Student: Here are the target, a bacterial glutathione S-transferase domain-containing protein, and a minibinder of 70 residues.

Target: MLLYHGARPNPRAVRMFMAEKQLVIPMCDMDVDGGENRRPEFVVRNPAGQVPVLELNDGSWIAETGAIFQYLEETYPEPAFIGSNVEERAETRLWQRRIERRITEPLYAAFHYGKGFEMYKTRMLVLPECVPGPVALMEDGMRWLNALLSVHSTIVPRRLTIADMVLFAAIDFGAGVGWPLPIDLPHLARWFQGIADRPSAEFSLHPRSLQTGIHY

Starting binder: MEVLEVWFTRKDRVKLLVRFPSGQLAAILAKDPDDEGYIPNPEALSEEEREALREAVREAYEERRRERRR

In silico complex, binder last:
Amino acid sequence: MLLYHGARPNPRAVRMFMAEKQLVIPMCDMDVDGGENRRPEFVVRNPAGQVPVLELNDGSWIAETGAIFQYLEETYPEPAFIGSNVEERAETRLWQRRIERRITEPLYAAFHYGKGFEMYKTRMLVLPECVPGPVALMEDGMRWLNALLSVHSTIVPRRLTIADMVLFAAIDFGAGVGWPLPIDLPHLARWFQGIADRPSAEFSLHPRSLQTGIHY
Amino acid sequence: MEVLEVWFTRKDRVKLLVRFPSGQLAAILAKDPDDEGYIPNPEALSEEEREALREAVREAYEERRRERRR
């Protein structure tokens, strides 16, 4: 298998997942800033023109971070970060969906429309006048999650899951592009630091992070 | 053992990716040349293979030191 990845939060979430699963898979680094993932030979195989992409041994491609997580966990069940049974998998998926809708999707929209506008205006529909909406949604989602975390160290209580990895990668990226974690969200801050302290959090950093100061 | 990639990350840490003669892939993240290191897949490796990773870390730091002297 080969992971097409790059200097972006979603590929980092997959690199973190692989490290936590004790998997070392060959990787192909795509120049996302330079648009290598937008070239015709890539887009014909993944119409989204995005990384991460997992290439299987038969040469077929699995795109989308969530699909990649599911494939890897079904192939390598232990340790589980989606779940060991139907109830655990359902709980992980509901939290993943909540986190994506309330926080990571607004965060990425705010980036693409705002600070990422010049890079992304030729790659997707970007709406620069709409930046305040996604920012407000992201901030509301963070306050909502902070209230629900209470004393828990993981989004799904007592289990490290893909929800933690996806959210951590997004928030760490957001801090580097102008949306630091608010100081008045103590449960979310404790959760963030707990994930940041894991060896996989540093291991998953892309080399461009040293150069840019942006964590991906 | 073949060293496939060498990266120096933030805080001057090193990350290596290697392939052993068996075809086994392995990686290590180390904060200095004497660090035992973080190995994501340690149970896939023999003690000899883990030590080979640590020796490769020391060699990467020594090569960086030589480059800085030039």

Where do they meet?

Tutor: The site spans helical target residues such as A19, P199, E202, F203, P207 and L210, along with nearby loops, including the one carrying V24 and P26. The binder faces it with three strands and adjoining loops. Every structure and binding outcome here is a prediction, with no affinity measurement behind it.

Student: Each mutant changes one binder residue in the baseline, the best design so far. Does L29→H undermine what the starting design does well?

Tutor: Yes, it is predicted to undermine it severely. L29, on the third strand, rests against the target's E202 and F203. With histidine, the binder has no reliable placement. A polar ring is probably a poor substitute for leucine's greasy side chain beside F203.

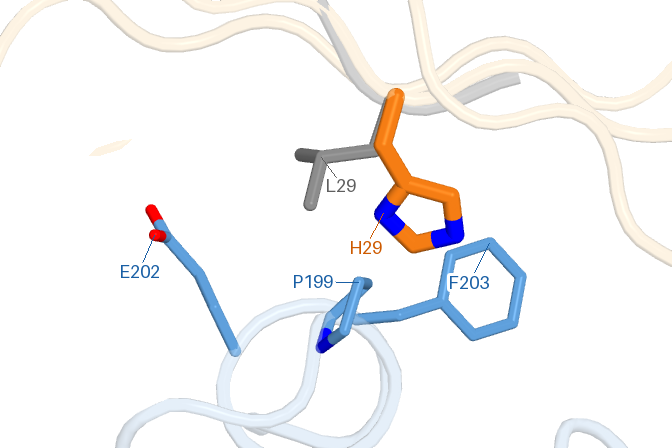
L29→H is laid onto the baseline's pose near target P199, E202 and F203, with the old side chain gray, the new one orange and target residues blue, as in all the close-ups. These views use one predicted model apiece and draw its polar contacts as dashes; the description keeps to bonds found in a majority of the models.

Student: Would you expect P40→E to loosen the binder's hold?

Tutor: Yes, the predicted hold is far looser. This loop proline sits against the target's A19 and F203, and the glutamate mutant has no convincing docked arrangement. The change likely costs the loop rigidity while putting a charge on a nonpolar patch.

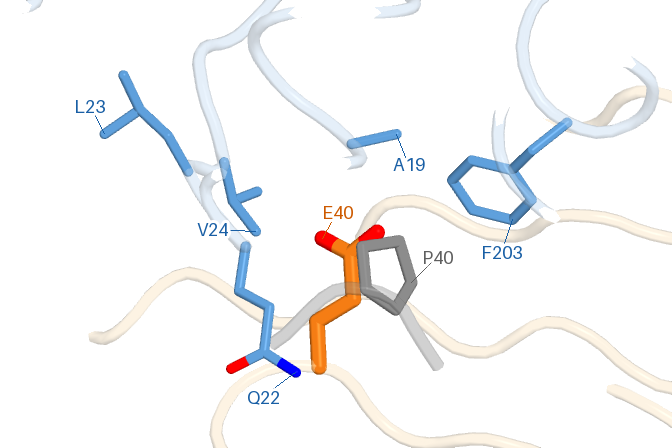
P40→E is shown with target A19, Q22, L23, V24 and F203.

Student: Give a verdict on L29→V: tighter, looser or the same?

Tutor: Much looser, by prediction. Leucine's contacts with target E202 and F203 again give way to an uncertain placement. Valine is nonpolar and comfortable in strands, but shorter. Taken with histidine, that suggests this spot needs leucine's reach and shape as well as its greasiness.

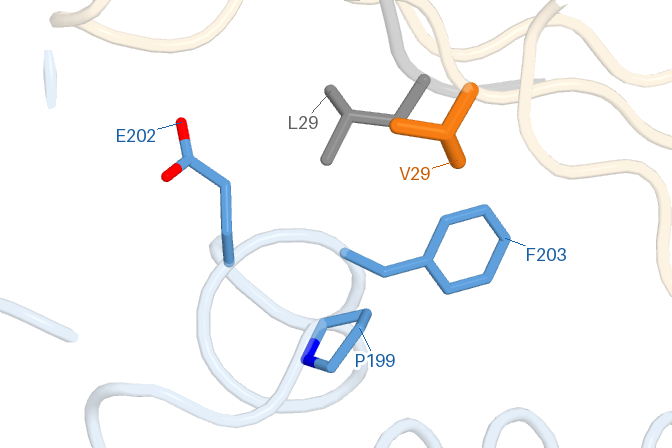
L29→V is shown with target P199, E202 and F203.

Student: Does L17→D undercut the baseline?

Tutor: No, it keeps pace in the predictions. L17, on the second strand, only grazes target V24, and aspartate makes no lasting contact. The binder's L25 and N41 both leave V24, while N41 settles against target Q22 and forms a backbone hydrogen bond with it. Those shifts may offset each other. The starting design remains the baseline.

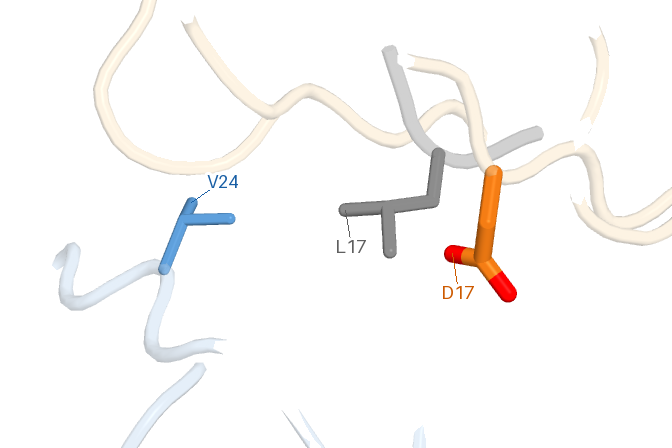
L17→D is shown with target V24.

Student: Should N41→F loosen the grip?

Tutor: Yes, the modelled grip loosens sharply. The loop residue N41 leans on target V24, whereas phenylalanine leaves the docking unresolved. An aromatic ring might seem a good partner for valine, but it may be too bulky here, or the loop may depend on asparagine's backbone preferences.

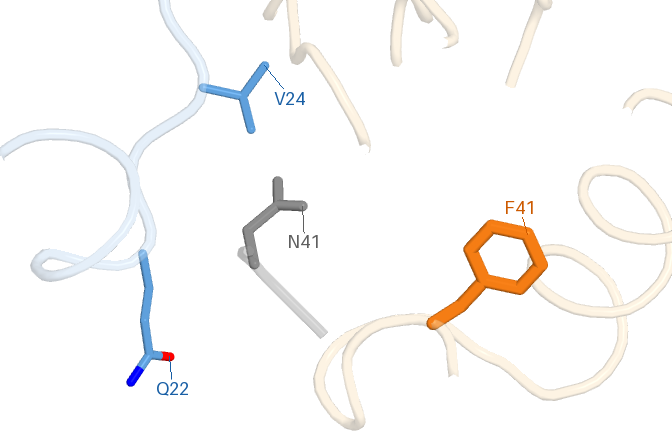
N41→F is laid onto the baseline's pose near target Q22 and V24.

Student: What is the verdict on R10→E?

Tutor: Tighter, as computed. In the loop after the first strand, arginine lies against target L210. Glutamate instead forms a hydrogen bond with target H215. A carboxylate is a good acceptor for a histidine ring, and that pairing plausibly outweighs the lost packing. This mutant becomes the baseline.

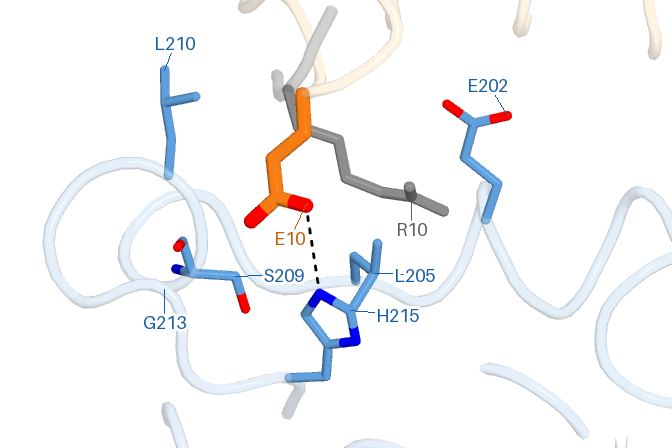
R10→E is shown with target E202, L205, S209, L210, G213 and H215.

Student: Does A26→Q undermine the new baseline?

Tutor: Yes, the predicted setback is large. The binder's A26, on the third strand, just brushes target V24, and so does glutamine. The binder's N41 moves from V24 to Q22, but a similar move accompanies L17→D without harm, so the contacts don't explain the loss.

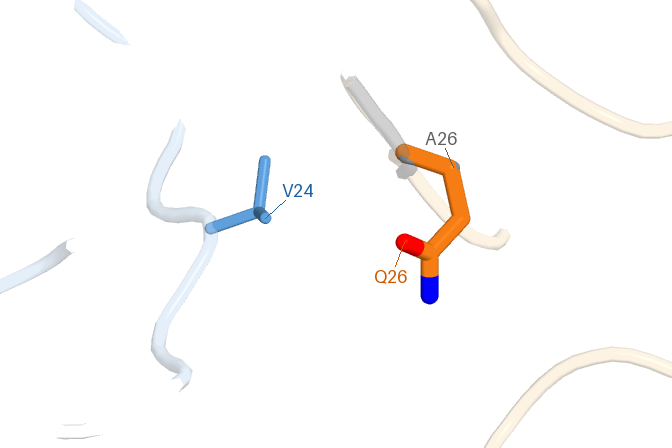
A26→Q is shown with target V24.

Student: Would you expect E10→K to weaken the hold?

Tutor: Yes, the computed hold is far weaker. The hydrogen bond to target H215 disappears, and lysine lies against L210 as arginine does in the starting design. Both positive residues trail glutamate, which supports the idea that this position benefits from an acidic partner for H215.

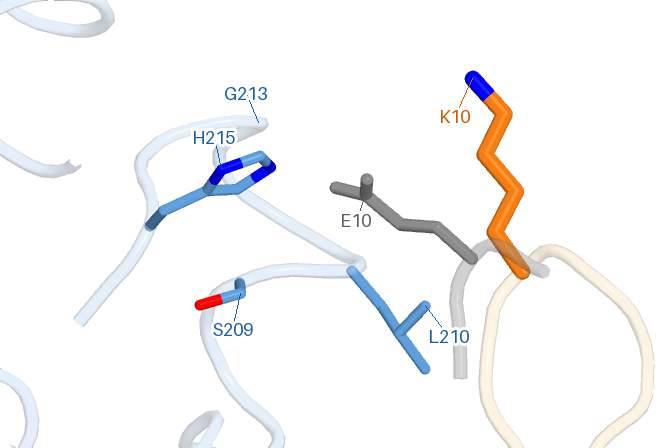
E10→K is shown with target S209, L210, G213 and H215.

Student: Tighter, looser or the same for A26→L?

Tutor: Far looser, the prediction says. Alanine has only a glancing contact with target V24, yet leucine leaves no dependable picture of the complex. Since a polar and a nonpolar replacement both fare badly, size is the likely problem, perhaps within the binder's own fold.

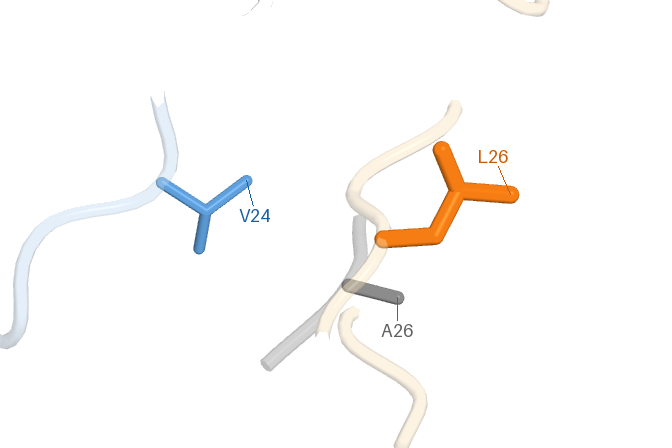
A26→L is shown with target V24.

Student: Does K15→F erode what the baseline does well?

Tutor: Yes, heavily, according to the model. K15, on the second strand, both lies against target F203 and hydrogen-bonds to its backbone. The phenylalanine mutant cannot be placed with any assurance. Lysine offers a flexible carbon chain tipped with a hydrogen-bond donor, and a rigid ring probably cannot replace that combination.

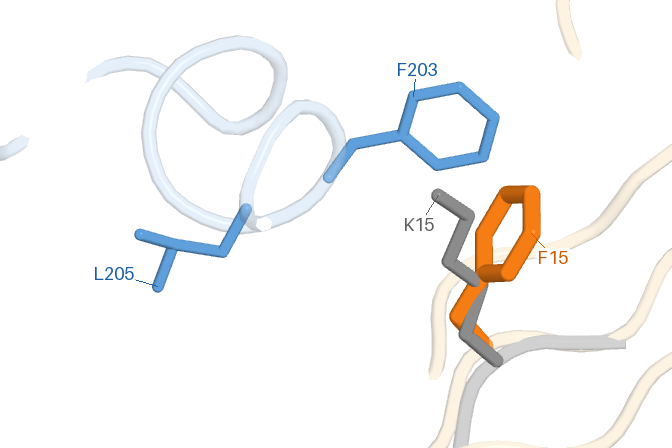
K15→F is laid onto the baseline's pose near target F203 and L205.

Student: Is P40→V likely to loosen the hold?

Tutor: Yes, it loosens in the prediction. In this baseline, proline touches target A19, V24 and F203. Valine keeps those and adds Q22, while the binder's N41 loses V24. Staying nonpolar seems to preserve the docking that glutamate upsets, but proline's ring may still shape the loop best.

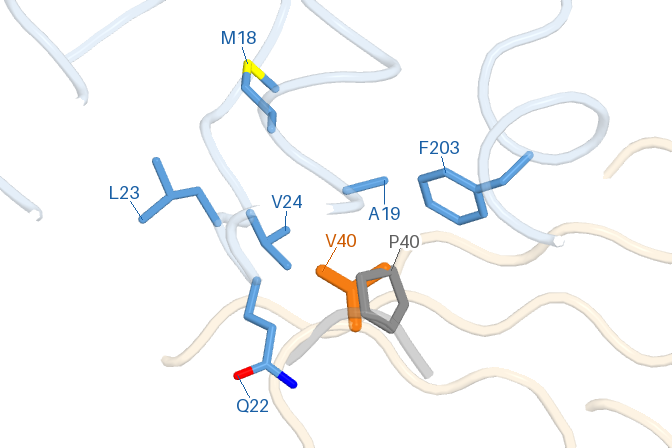
P40→V is shown with target M18, A19, Q22, L23, V24 and F203.

Student: Your verdict on I28→V?

Tutor: Predicted binding is tighter. This third-strand position has only marginal contact with target F203, before and after, so the contacts offer no explanation. Trimming one methyl group might help the strand settle within the binder. The baseline now carries R10→E + I28→V.

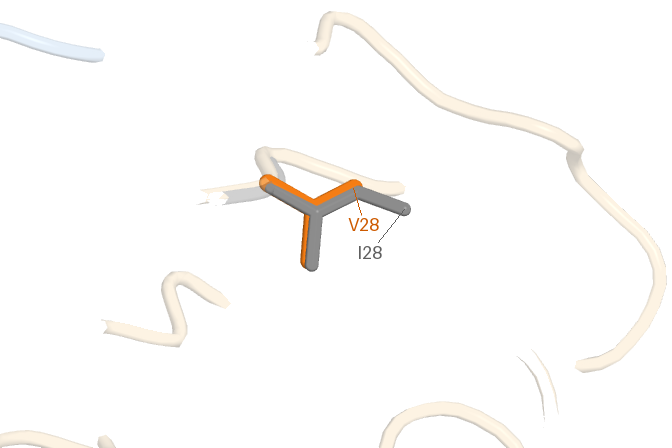
I28→V is shown, with no target residue close enough to be drawn.

Student: Does E5→L undermine that baseline?

Tutor: Yes, it is predicted to do so badly. E5, on the first strand, skims target P207. Leucine makes no consistent contact, and the binder's Y38 loses its contact with target S200. That could reflect a shift in how the binder sits, though such small differences hardly account for so large a drop.

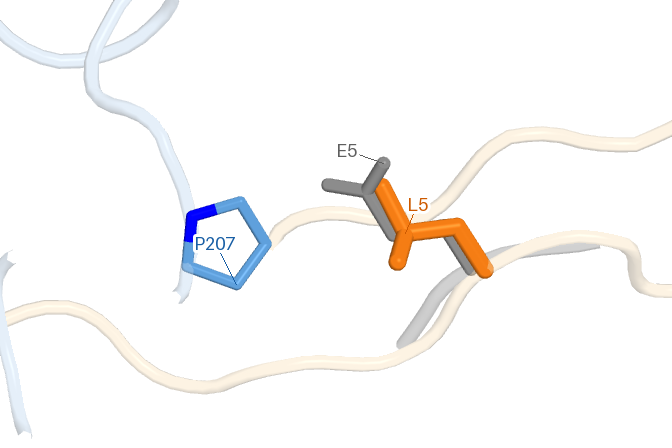
E5→L is shown with target P207.

Student: Would you expect a looser hold from L25→F?

Tutor: Yes, the modelled hold is looser. The binder's L25, on the third strand, nestles against target V24, I25 and P26, and phenylalanine keeps only V24 and P26. Elsewhere, binder Y38 loses target S200, binder P40 loses target A19, and binder N41 trades target V24 for packing and a backbone hydrogen bond with Q22. The larger ring may nudge the binder out of its seat.

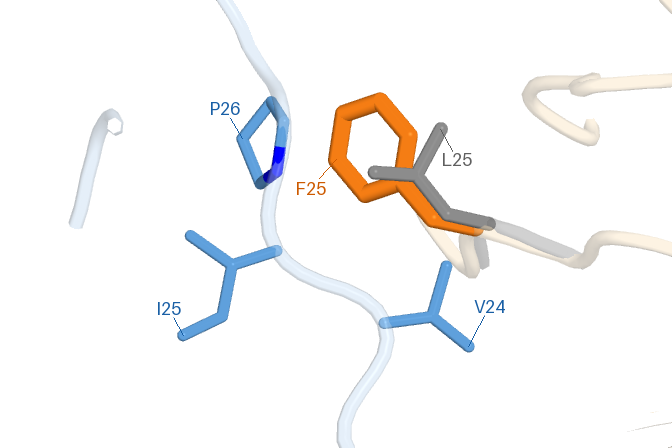
L25→F is shown with target V24, I25 and P26.

Student: And A27→G: tighter, looser or the same?

Tutor: Tighter, by prediction. The third-strand alanine presses on target F203, while glycine only brushes F203 and V24. However, binder L17 now packs against F203, and binder E5 against target P207. Removing the methyl group may let the sheet settle so that other side chains reach the target. This change is kept.

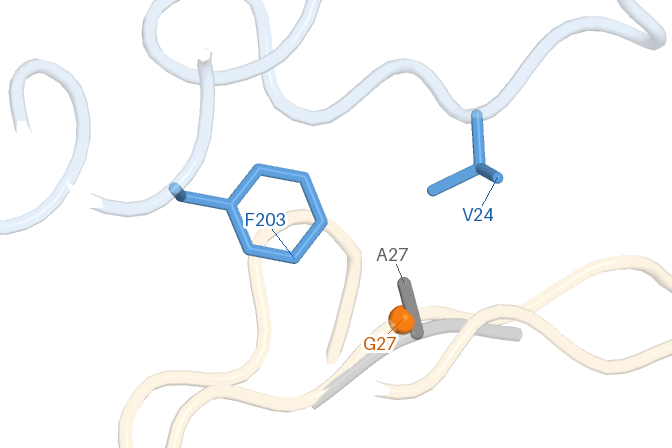
A27→G is shown with target V24 and F203.

Student: Which design is best overall?

Tutor: The one carrying R10→E + A27→G + I28→V. It is predicted to bind far better than the starting design, with a confidently modelled interface.

Final binder: MEVLEVWFTEKDRVKLLVRFPSGQLAGVLAKDPDDEGYIPNPEALSEEEREALREAVREAYEERRRERRR

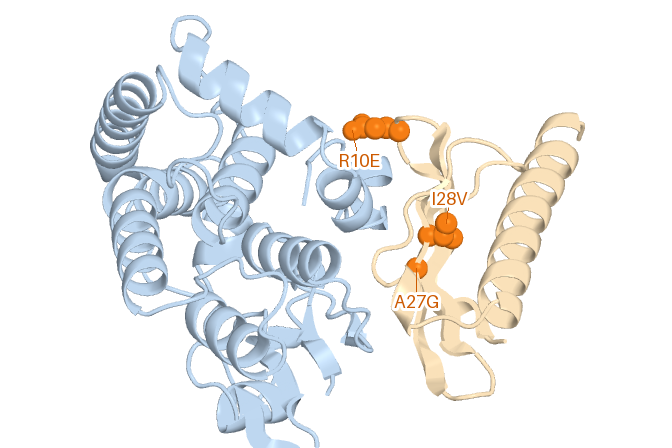
The whole final complex is shown with the target pale blue, the binder pale orange and the side chains that differ from the start as orange spheres.

Student: So what does this target want from a binder?

Tutor: The predictions favor a close fit around target F203, supplied by the binder's K15, L17, L29, Y38 and P40. They prefer leucine at 29, proline at 40, and lysine at 15, which in the final design hydrogen-bonds to the backbone of target F203 and L205.

On one side, they favor an acidic binder residue at 10 to pair with target H215, and keeping E5 beside target P207. Binder W7 also covers P207 and L210, and binder R13 forms a salt bridge with target E202, though no mutant tests either. On the other side, they favor the binder's L25 and N41 against the target's V24 loop.

Along the binder's third strand, they favor small residues at 26 to 28: alanine, glycine and valine. They discourage added bulk at 25 or 26, phenylalanine at 15 or 41, a positive charge at 10, a negative one at 40, and shorter or polar substitutes at 29.